Mutational analysis of a nanobody designed against a Bacteroidota nucleotidyltransferase

A phenylalanine on a helix of the target, a nucleotidyltransferase from Bacteroidota, lay at the centre of the modelled binding site. All structures and changes in binding described here were predicted by computation, and none was observed experimentally.

Target sequence: MDKETVFSIAEKYLYFLVKEKKYDIKKAYLFGSYAKGTAHKDSDIDLAFVVPNDIDTFDMQIQFMFLSRNFSVDIEPHPIKEEDFNISNHLASEIMNTGCEIKLSK

Starting nanobody: QVQLQESGGGLVEAGGSLRLSCLGSGLPSRYYYVGWFRQAPGKEREFVASIRASDGSTNYADSVKGRFTISRDNAKNTVYLQMSSLKPEDTAVYYCAGLTRRTKNVWGQGTQVTVSS

Computed backbone of the complex, before any changes:
Amino acid sequence: MDKETVFSIAEKYLYFLVKEKKYDIKKAYLFGSYAKGTAHKDSDIDLAFVVPNDIDTFDMQIQFMFLSRNFSVDIEPHPIKEEDFNISNHLASEIMNTGCEIKLSK
Amino acid sequence: QVQLQESGGGLVEAGGSLRLSCLGSGLPSRYYYVGWFRQAPGKEREFVASIRASDGSTNYADSVKGRFTISRDNAKNTVYLQMSSLKPEDTAVYYCAGLTRRTKNVWGQGTQVTVSS
Repeated sequence: MDKETVFSIAEKYLYFLVKEKKYDIKKAYLFGSYAKGTAHKDSDIDLAFVVPNDIDTFDMQIQFMFLSRNFSVDIEPHPIKEEDFNISNHLASEIMNTGCEIKLSK
Repeated sequence: QVQLQESGGGLVEAGGSLRLSCLGSGLPSRYYYVGWFRQAPGKEREFVASIRASDGSTNYADSVKGRFTISRDNAKNTVYLQMSSLKPEDTAVYYCAGLTRRTKNVWGQGTQVTVSS
């Protein structure tokens, strides 16, 4: 699966989460091997979701995993609190440096 | 072929209790997570509770914390949802679901829970 196809899947999934399920998602990113151009056929689709600080991100990740299977079984969702989305956080730094932001079109 | 089968639903008065069962081959250990979801008429299906197959750790929606308990009996291939202090807003069809990394979710057919005031 190429990066353009993966990005299209991610956009549809994000649309569903925001518009249909009404989750409060501040920003979303494709990251990991697909964003870096090192993906192979067994690579995960790593998606980061920046969410409010009062969210239990562990519970949200489980909900997001269940919801993702209608879009792709390869999706690995990573909710991250706004307060943790900064350069001093190793995962957040990777997303900021190599990630591709997913923005909803109208 | 039904892979997951829910049972134990019914009519119960507010403040009452019910235990739902989800029976399935290899449950829960075949799956990464096993969860309960519910759908009220005219509403979207919503998460209720989950159990991690590997270590039995549990998670709950805020609306049910302290009232519902998810558990398992590996010998009987069964996952349970013990519901207590039931409220009319808990009225819904309850679905058992299995999450794997490799395939779409596996869903049961659902069992109706109706809580009267």

Residues are numbered sequentially along each chain, without an antibody numbering scheme. In the starting complex, target F66 was surrounded by binder Y33 from CDR1, F37 from the framework, and A97, L99 and N105 from CDR3. Neighbouring I62 and M65 extended this hydrophobic patch on the target, and R69 bordered it. Each variant was compared with the parent sequence, meaning the best design up to that point. All mutations were in the binder.

Variant 1. The combination of T100S, R102K and T103S in CDR3 was favored by the calculation. R102 had only grazed target V73, whereas K102 formed salt bridges with target D44 and D74 and a hydrogen bond to the backbone of D42. Position 100 kept its backbone hydrogen bond to target R69, and S103 added another. Placing an ammonium group among carboxylates plausibly helped, although no mutation was tested separately. All three were carried forward.

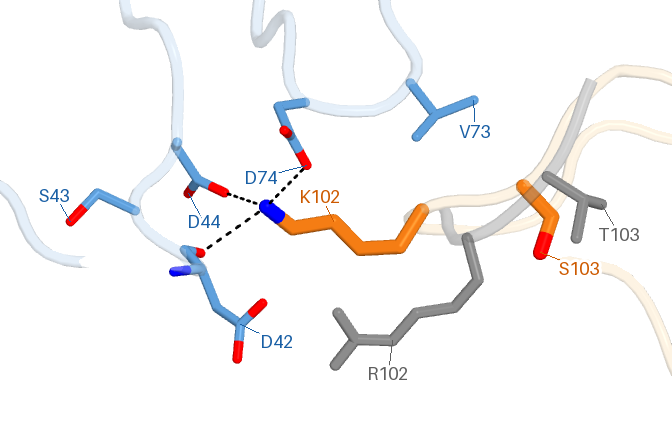
R102K and T103S near target D42, D44, V73 and D74, with old side chains in gray, new ones in orange and target residues in blue. In every panel, a dashed line is a polar contact in that particular model; a bond that most other predictions lack is treated as absent in the text.

Variant 2. S100R, R101I and K102V, all in CDR3, together underperformed severely in silico. The model could not place this variant reliably, so its contacts were unknown. Valine could not have reproduced the salt bridges from K102 to target D44 and D74, but the bulkier residue at 100 or the loss of charge at 101, both near target R69, may also have contributed. The parent sequence was retained.

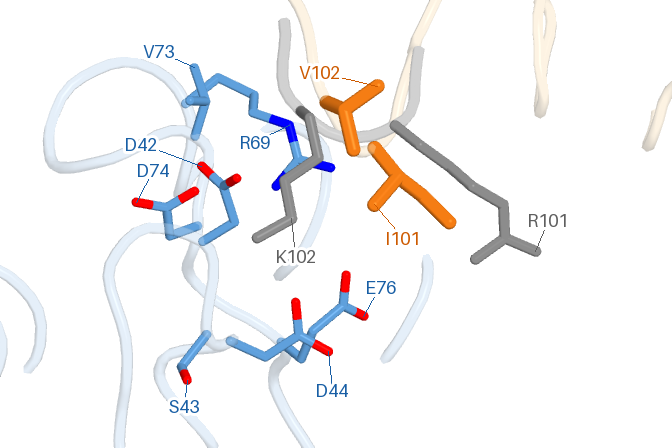
K102V and R101I laid onto the parent pose, beside target D42, D44, R69, D74 and E76.

Variant 3. With L99Y in CDR3, the nanobody was predicted to bind better. Leucine had rested against target M65, F66 and R69, and tyrosine kept the M65 and F66 contacts. Elsewhere, binder K102 gained a hydrogen bond to the backbone of target S43, while binder Y32 lost contact with M65. A broad aromatic ring may have suited the methionine and phenylalanine better than a branched aliphatic chain. Y99 joined the parent sequence.

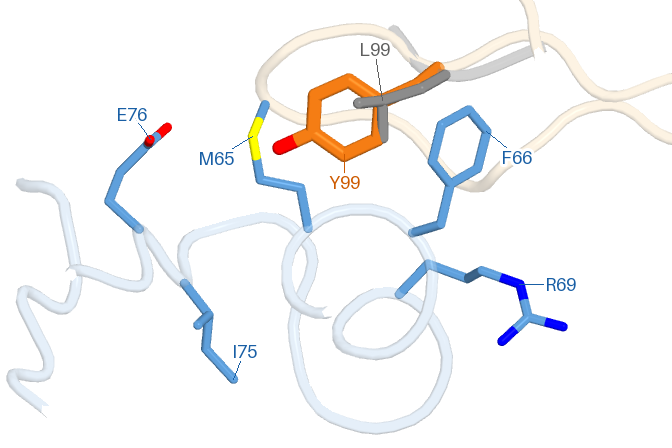
L99Y with target M65, F66, R69, I75 and E76.

Variant 4. The CDR1 mutation Y33W was inferior by the score. Tyrosine had lain against target I62, M65 and F66. Tryptophan kept I62 and F66 and reached F58, but gave up M65, which binder Y32 touched again. The contacts alone did not explain the decline, though the larger ring may have fitted the helix surface less well. The mutation was dropped.

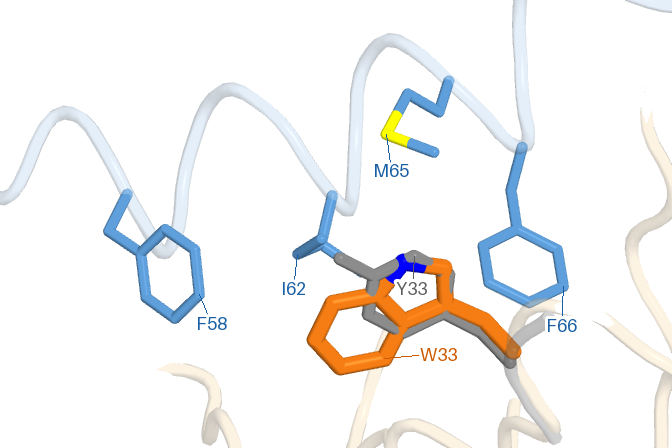
Y33W with target F58, I62, M65 and F66.

Variant 5. The calculation disfavored K102R, a reversion in CDR3. Arginine preserved the salt bridges to target D44 and D74 and the hydrogen bond to the D42 backbone, but lost the bond to the S43 backbone and leaned on D42 instead of D74. Binder Y32 regained target M65, and binder N59 lost target D59. Since the charge was unchanged, the compact ammonium group of lysine probably fitted this acidic site better than a wide guanidinium group. K102 was kept.

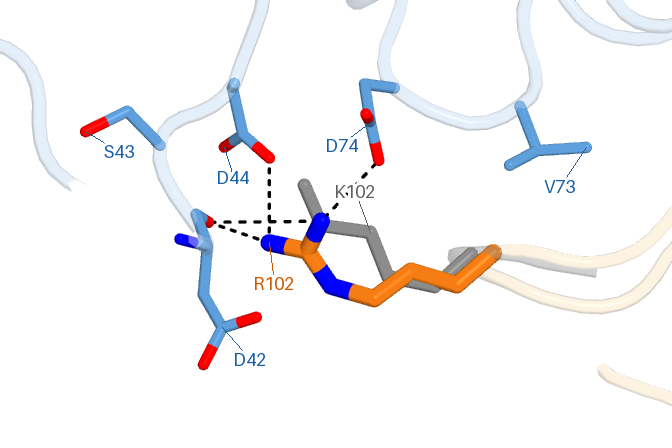
K102R among target D42, S43, D44, V73 and D74.

Variant 6. N59I in CDR2, combined with K102W and N105W in CDR3, was predicted to bind far worse. No dependable complex emerged. In the parent sequence, N59 touched target D59 and I62, K102 paired with the target aspartates D44 and D74, and N105 hydrogen-bonded to the backbone of target F66. Large or nonpolar replacements probably disrupted these largely polar surroundings, but the damage could not be assigned to one mutation. None was adopted.

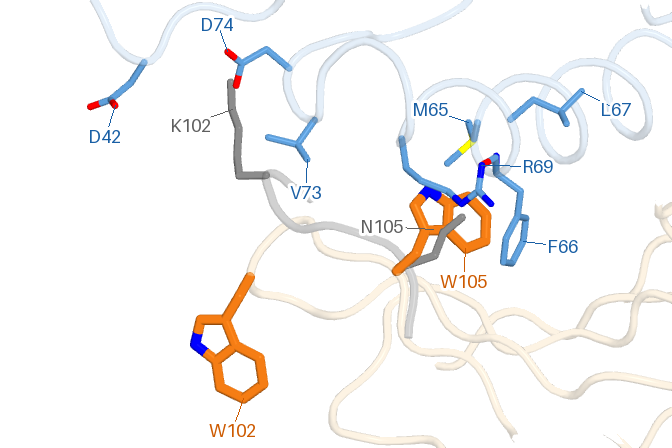
K102W and N105W superimposed on the parent pose, with target D42, M65, F66, R69 and D74.

Variant 7. Y99G was strongly disfavored by the calculation. Glycine removed the CDR3 ring that had covered target M65 and F66, and the binding orientation became uncertain. Lost hydrophobic burial was the simplest interpretation, possibly compounded by the flexibility that glycine gives a loop. Tyrosine stayed at this position.

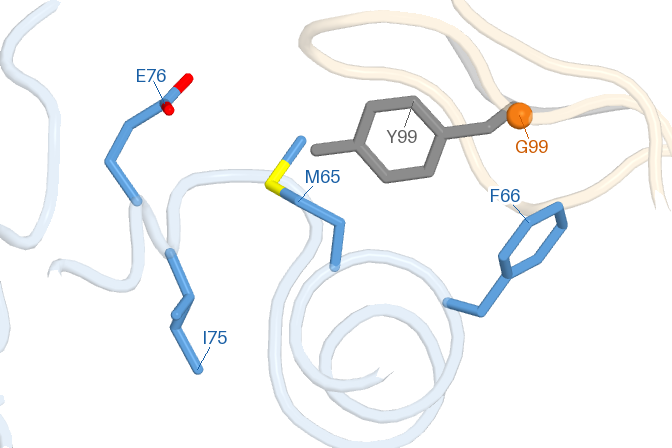
Y99G beside target M65, F66, I75 and E76.

Variant 8. The CDR3 set Y99L, K104Q and N105P was far inferior by the score and yielded no trustworthy pose. Leucine at 99 had supported a defined complex earlier, and K104 had only brushed target R69 and V73. Proline was therefore a likely contributor, since it restricts the backbone and could not donate the hydrogen bond that N105 made to target F66. This variant did not isolate that effect, and the set was discarded.

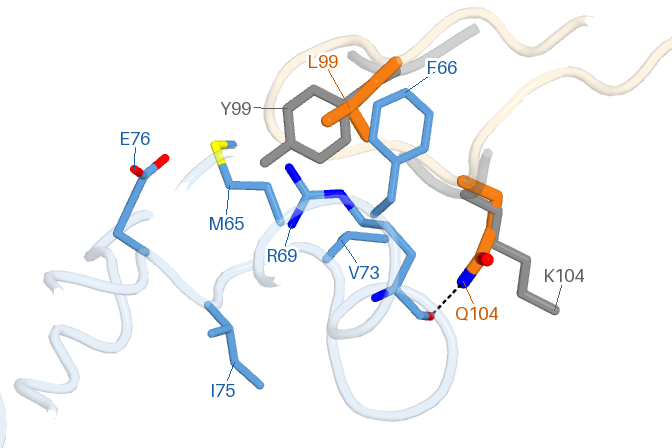
Y99L and K104Q with target M65, F66, R69 and V73.

Variant 9. G35T in CDR1, together with Y99D and S103R in CDR3, underperformed by a wide margin in silico. The interface could not be modelled with confidence. Aspartate would have put a charge, which is costly to bury, where tyrosine had met target M65 and F66. Binder G35 and S103 had made only marginal contact with target F66 and V73, respectively, but enlarging them could also have caused crowding. The parent sequence was unchanged.

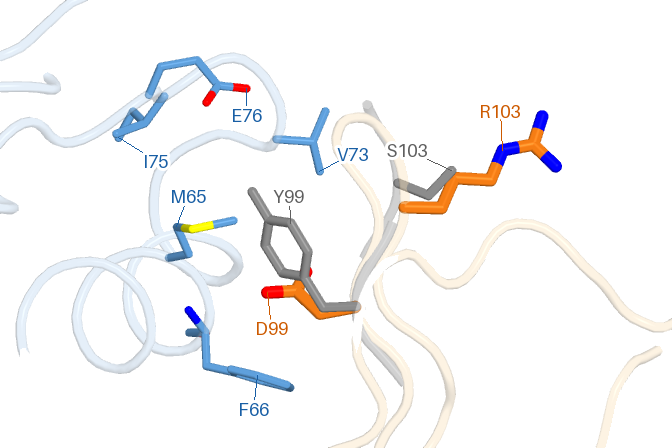
Y99D and S103R placed on the parent pose, near target M65, F66, V73 and E76.

Variant 10. A97M, at the base of CDR3, was predicted to bind much worse. The alanine methyl group had sat directly against target F66, and with methionine the model found no reliable arrangement. The long side chain probably exceeded the space available beside the ring, despite its suitable hydrophobic character. It was not carried forward.

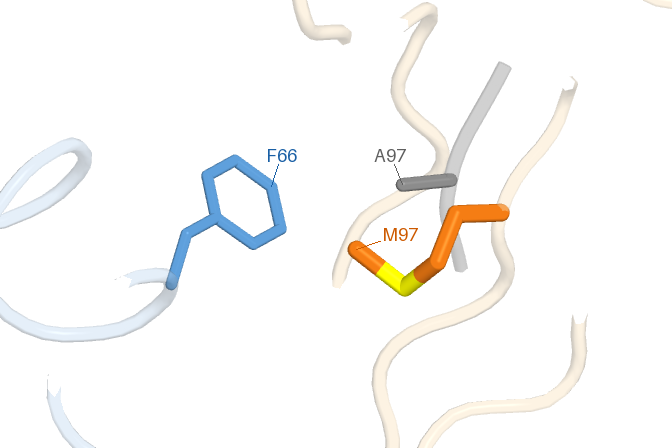
A97M next to target F66.

Variant 11. The calculation heavily disfavored N105E in CDR3. Asparagine had hydrogen-bonded to the backbone of target F66 and rested against R69, while the glutamate variant had no well-defined pose. A carboxylate cannot donate a hydrogen bond to a backbone carbonyl as an amide does. That loss, or the extra length, apparently outweighed any attraction to R69, and N105 was retained.

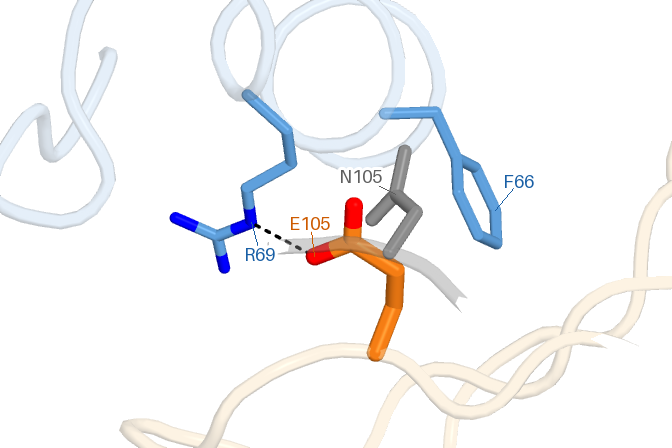
N105E with target F66 and R69.

Variant 12. S103Y in CDR3 proved markedly inferior by the score. In the parent model, serine only skimmed target V73, and tyrosine made similarly faint contact with R69 and V73. The adjacent binder K102 lost its hydrogen bond to the backbone of target S43. These small differences did not account for so large a decline, although the ring may have strained the loop. Serine remained.

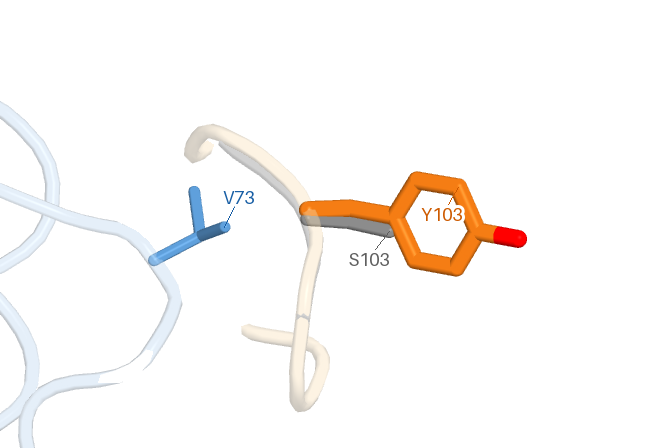
S103Y near target V73.

Variant 13. Y33E in CDR1, with G98R and R101H in CDR3, greatly underperformed in silico, and its placement on the target was unresolved. Glutamate replaced a ring that had contacted target I62, M65 and F66, and arginine added bulk and charge close to F66. Histidine was unlikely to maintain the salt bridges that R101 made with target D44 and E76 in the parent model. Any of these could have been harmful, and none was kept.

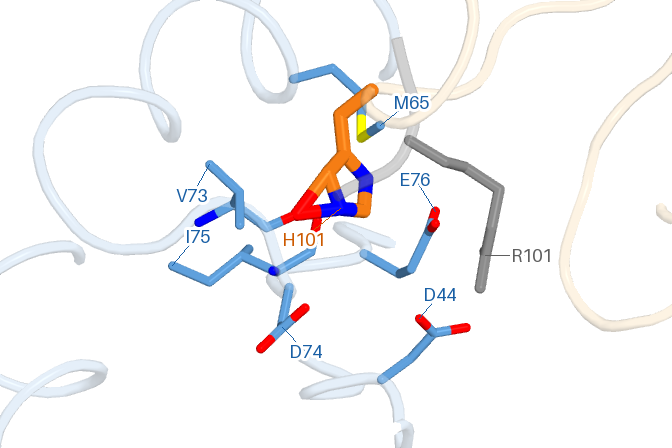
R101H with target D44, M65, D74 and E76.

Variant 14. The single CDR1 mutation Y33T was predicted to bind far worse. No credible pose was obtained. Threonine is short and partly polar, and it probably could not cover the surface of target I62, M65 and F66 that tyrosine had occupied. The parent sequence again stood.

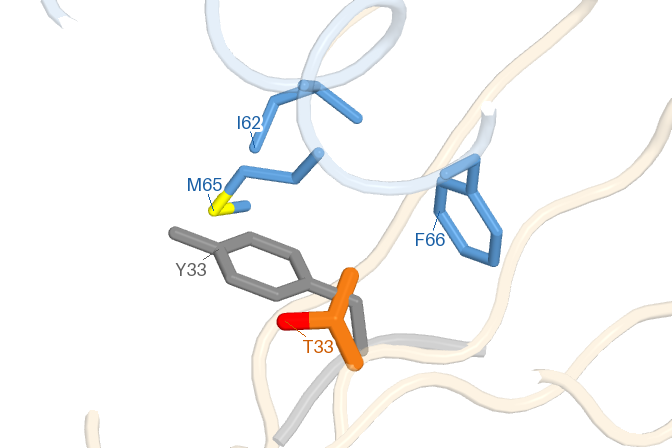
Y33T beside target I62, M65 and F66.

Variant 15. A97V outperformed the parent sequence in silico. Like alanine, valine contacted target F66, and binder F47 in the framework and S50 in CDR2 now also met that ring. Together with the methionine result, this suggested a limited space at the base of CDR3, which a small branched side chain filled and a longer one overfilled. V97 was adopted.

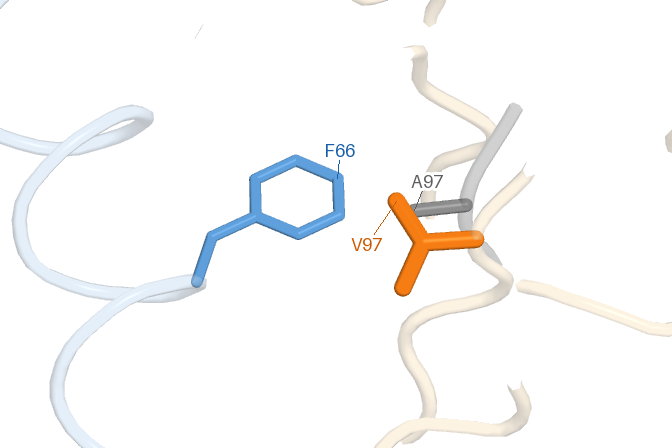
A97V next to target F66.

Variant 16. Y33L in CDR1 was superior by the score. Leucine held on to target I62 and F66 but not M65, and binder F47 gained contact with I62. Binder N59 no longer lay against target D59, and binder K102 lost its bond to the target S43 backbone, so the benefit did not come from more contacts. A medium-sized hydrophobic residue seemed to fit best here, with tryptophan too bulky and threonine too small or polar. L33 entered the parent sequence.

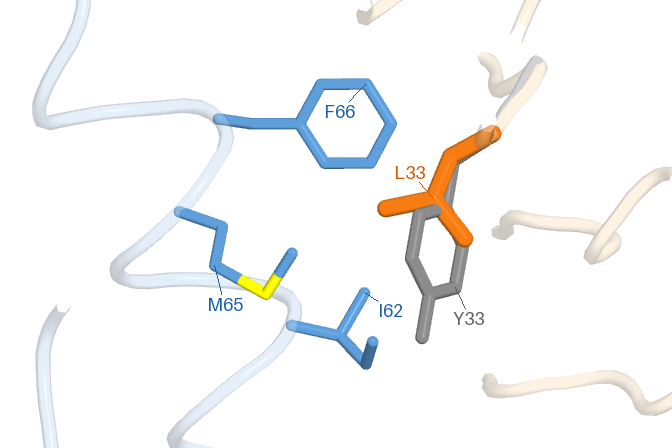
Y33L beside target I62, M65 and F66.

Variant 17. The calculation favored the combination of V34I in CDR1, N59S in CDR2 and S103T in CDR3. Residue 34 remained at the fringe of target F66. S59, like the asparagine in the parent model, hydrogen-bonded to target D59 and touched I62, and residue 103 made a backbone hydrogen bond to target R69 both before and after. The unchanged contacts neither explained the gain nor singled out a mutation. All three were kept.

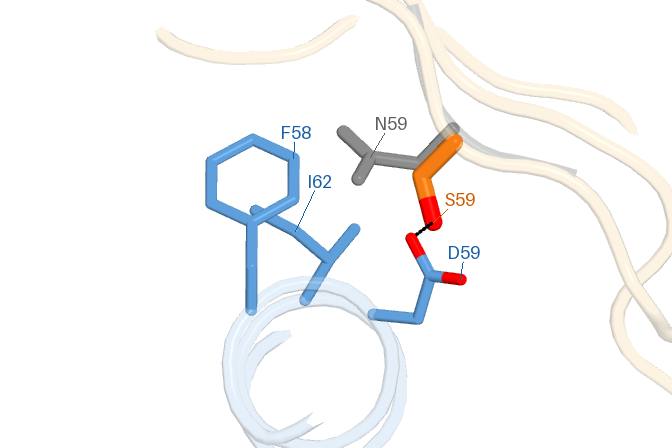
N59S with target F58, D59 and I62.

Variant 17 was the best design overall. It was predicted to bind far better than the starting nanobody, and its interface was modelled with confidence. It carried Y33L, V34I, N59S, A97V, L99Y, T100S and R102K, with position 103 restored to its original threonine.

Final nanobody: QVQLQESGGGLVEAGGSLRLSCLGSGLPSRYYLIGWFRQAPGKEREFVASIRASDGSTSYADSVKGRFTISRDNAKNTVYLQMSSLKPEDTAVYYCVGYSRKTKNVWGQGTQVTVSS

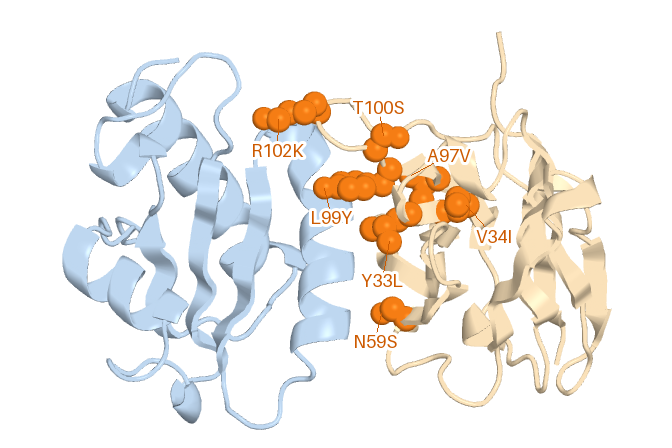
The whole final complex, with the target in pale blue, the binder in pale orange and side chains that differ from the start as orange spheres.

Taken together, the predictions favored a closely fitted, mostly hydrophobic enclosure for target F66 and its neighbours I62 and M65. On the binder, this meant a medium aliphatic residue at 33, a small branched one at 97 and an aromatic ring at 99, supported by Y32, F37, F47 and S50. Size mattered as much as hydrophobicity, since tryptophan at 33 and methionine at 97 were both disfavored.

Around that core, the predictions favored specific polar partners. Lysine was preferred to arginine at binder position 102, facing target D44, D74 and the D42 backbone, and asparagine was preferred to glutamate at 105, facing the F66 backbone. The final model also paired binder R101 with target E76, and binder S59 and K65 with target D59, while small residues at 100 and 103 made backbone hydrogen bonds to target R69. The changes to avoid, on the evidence of single mutations, were overfilling 33 or 97, shrinking 33 to threonine or 99 to glycine, adding a bulky ring at 103 and placing an acid at 105. Charges in the hydrophobic core and nonpolar residues at 102 were also disfavored, although they were tested only alongside other mutations.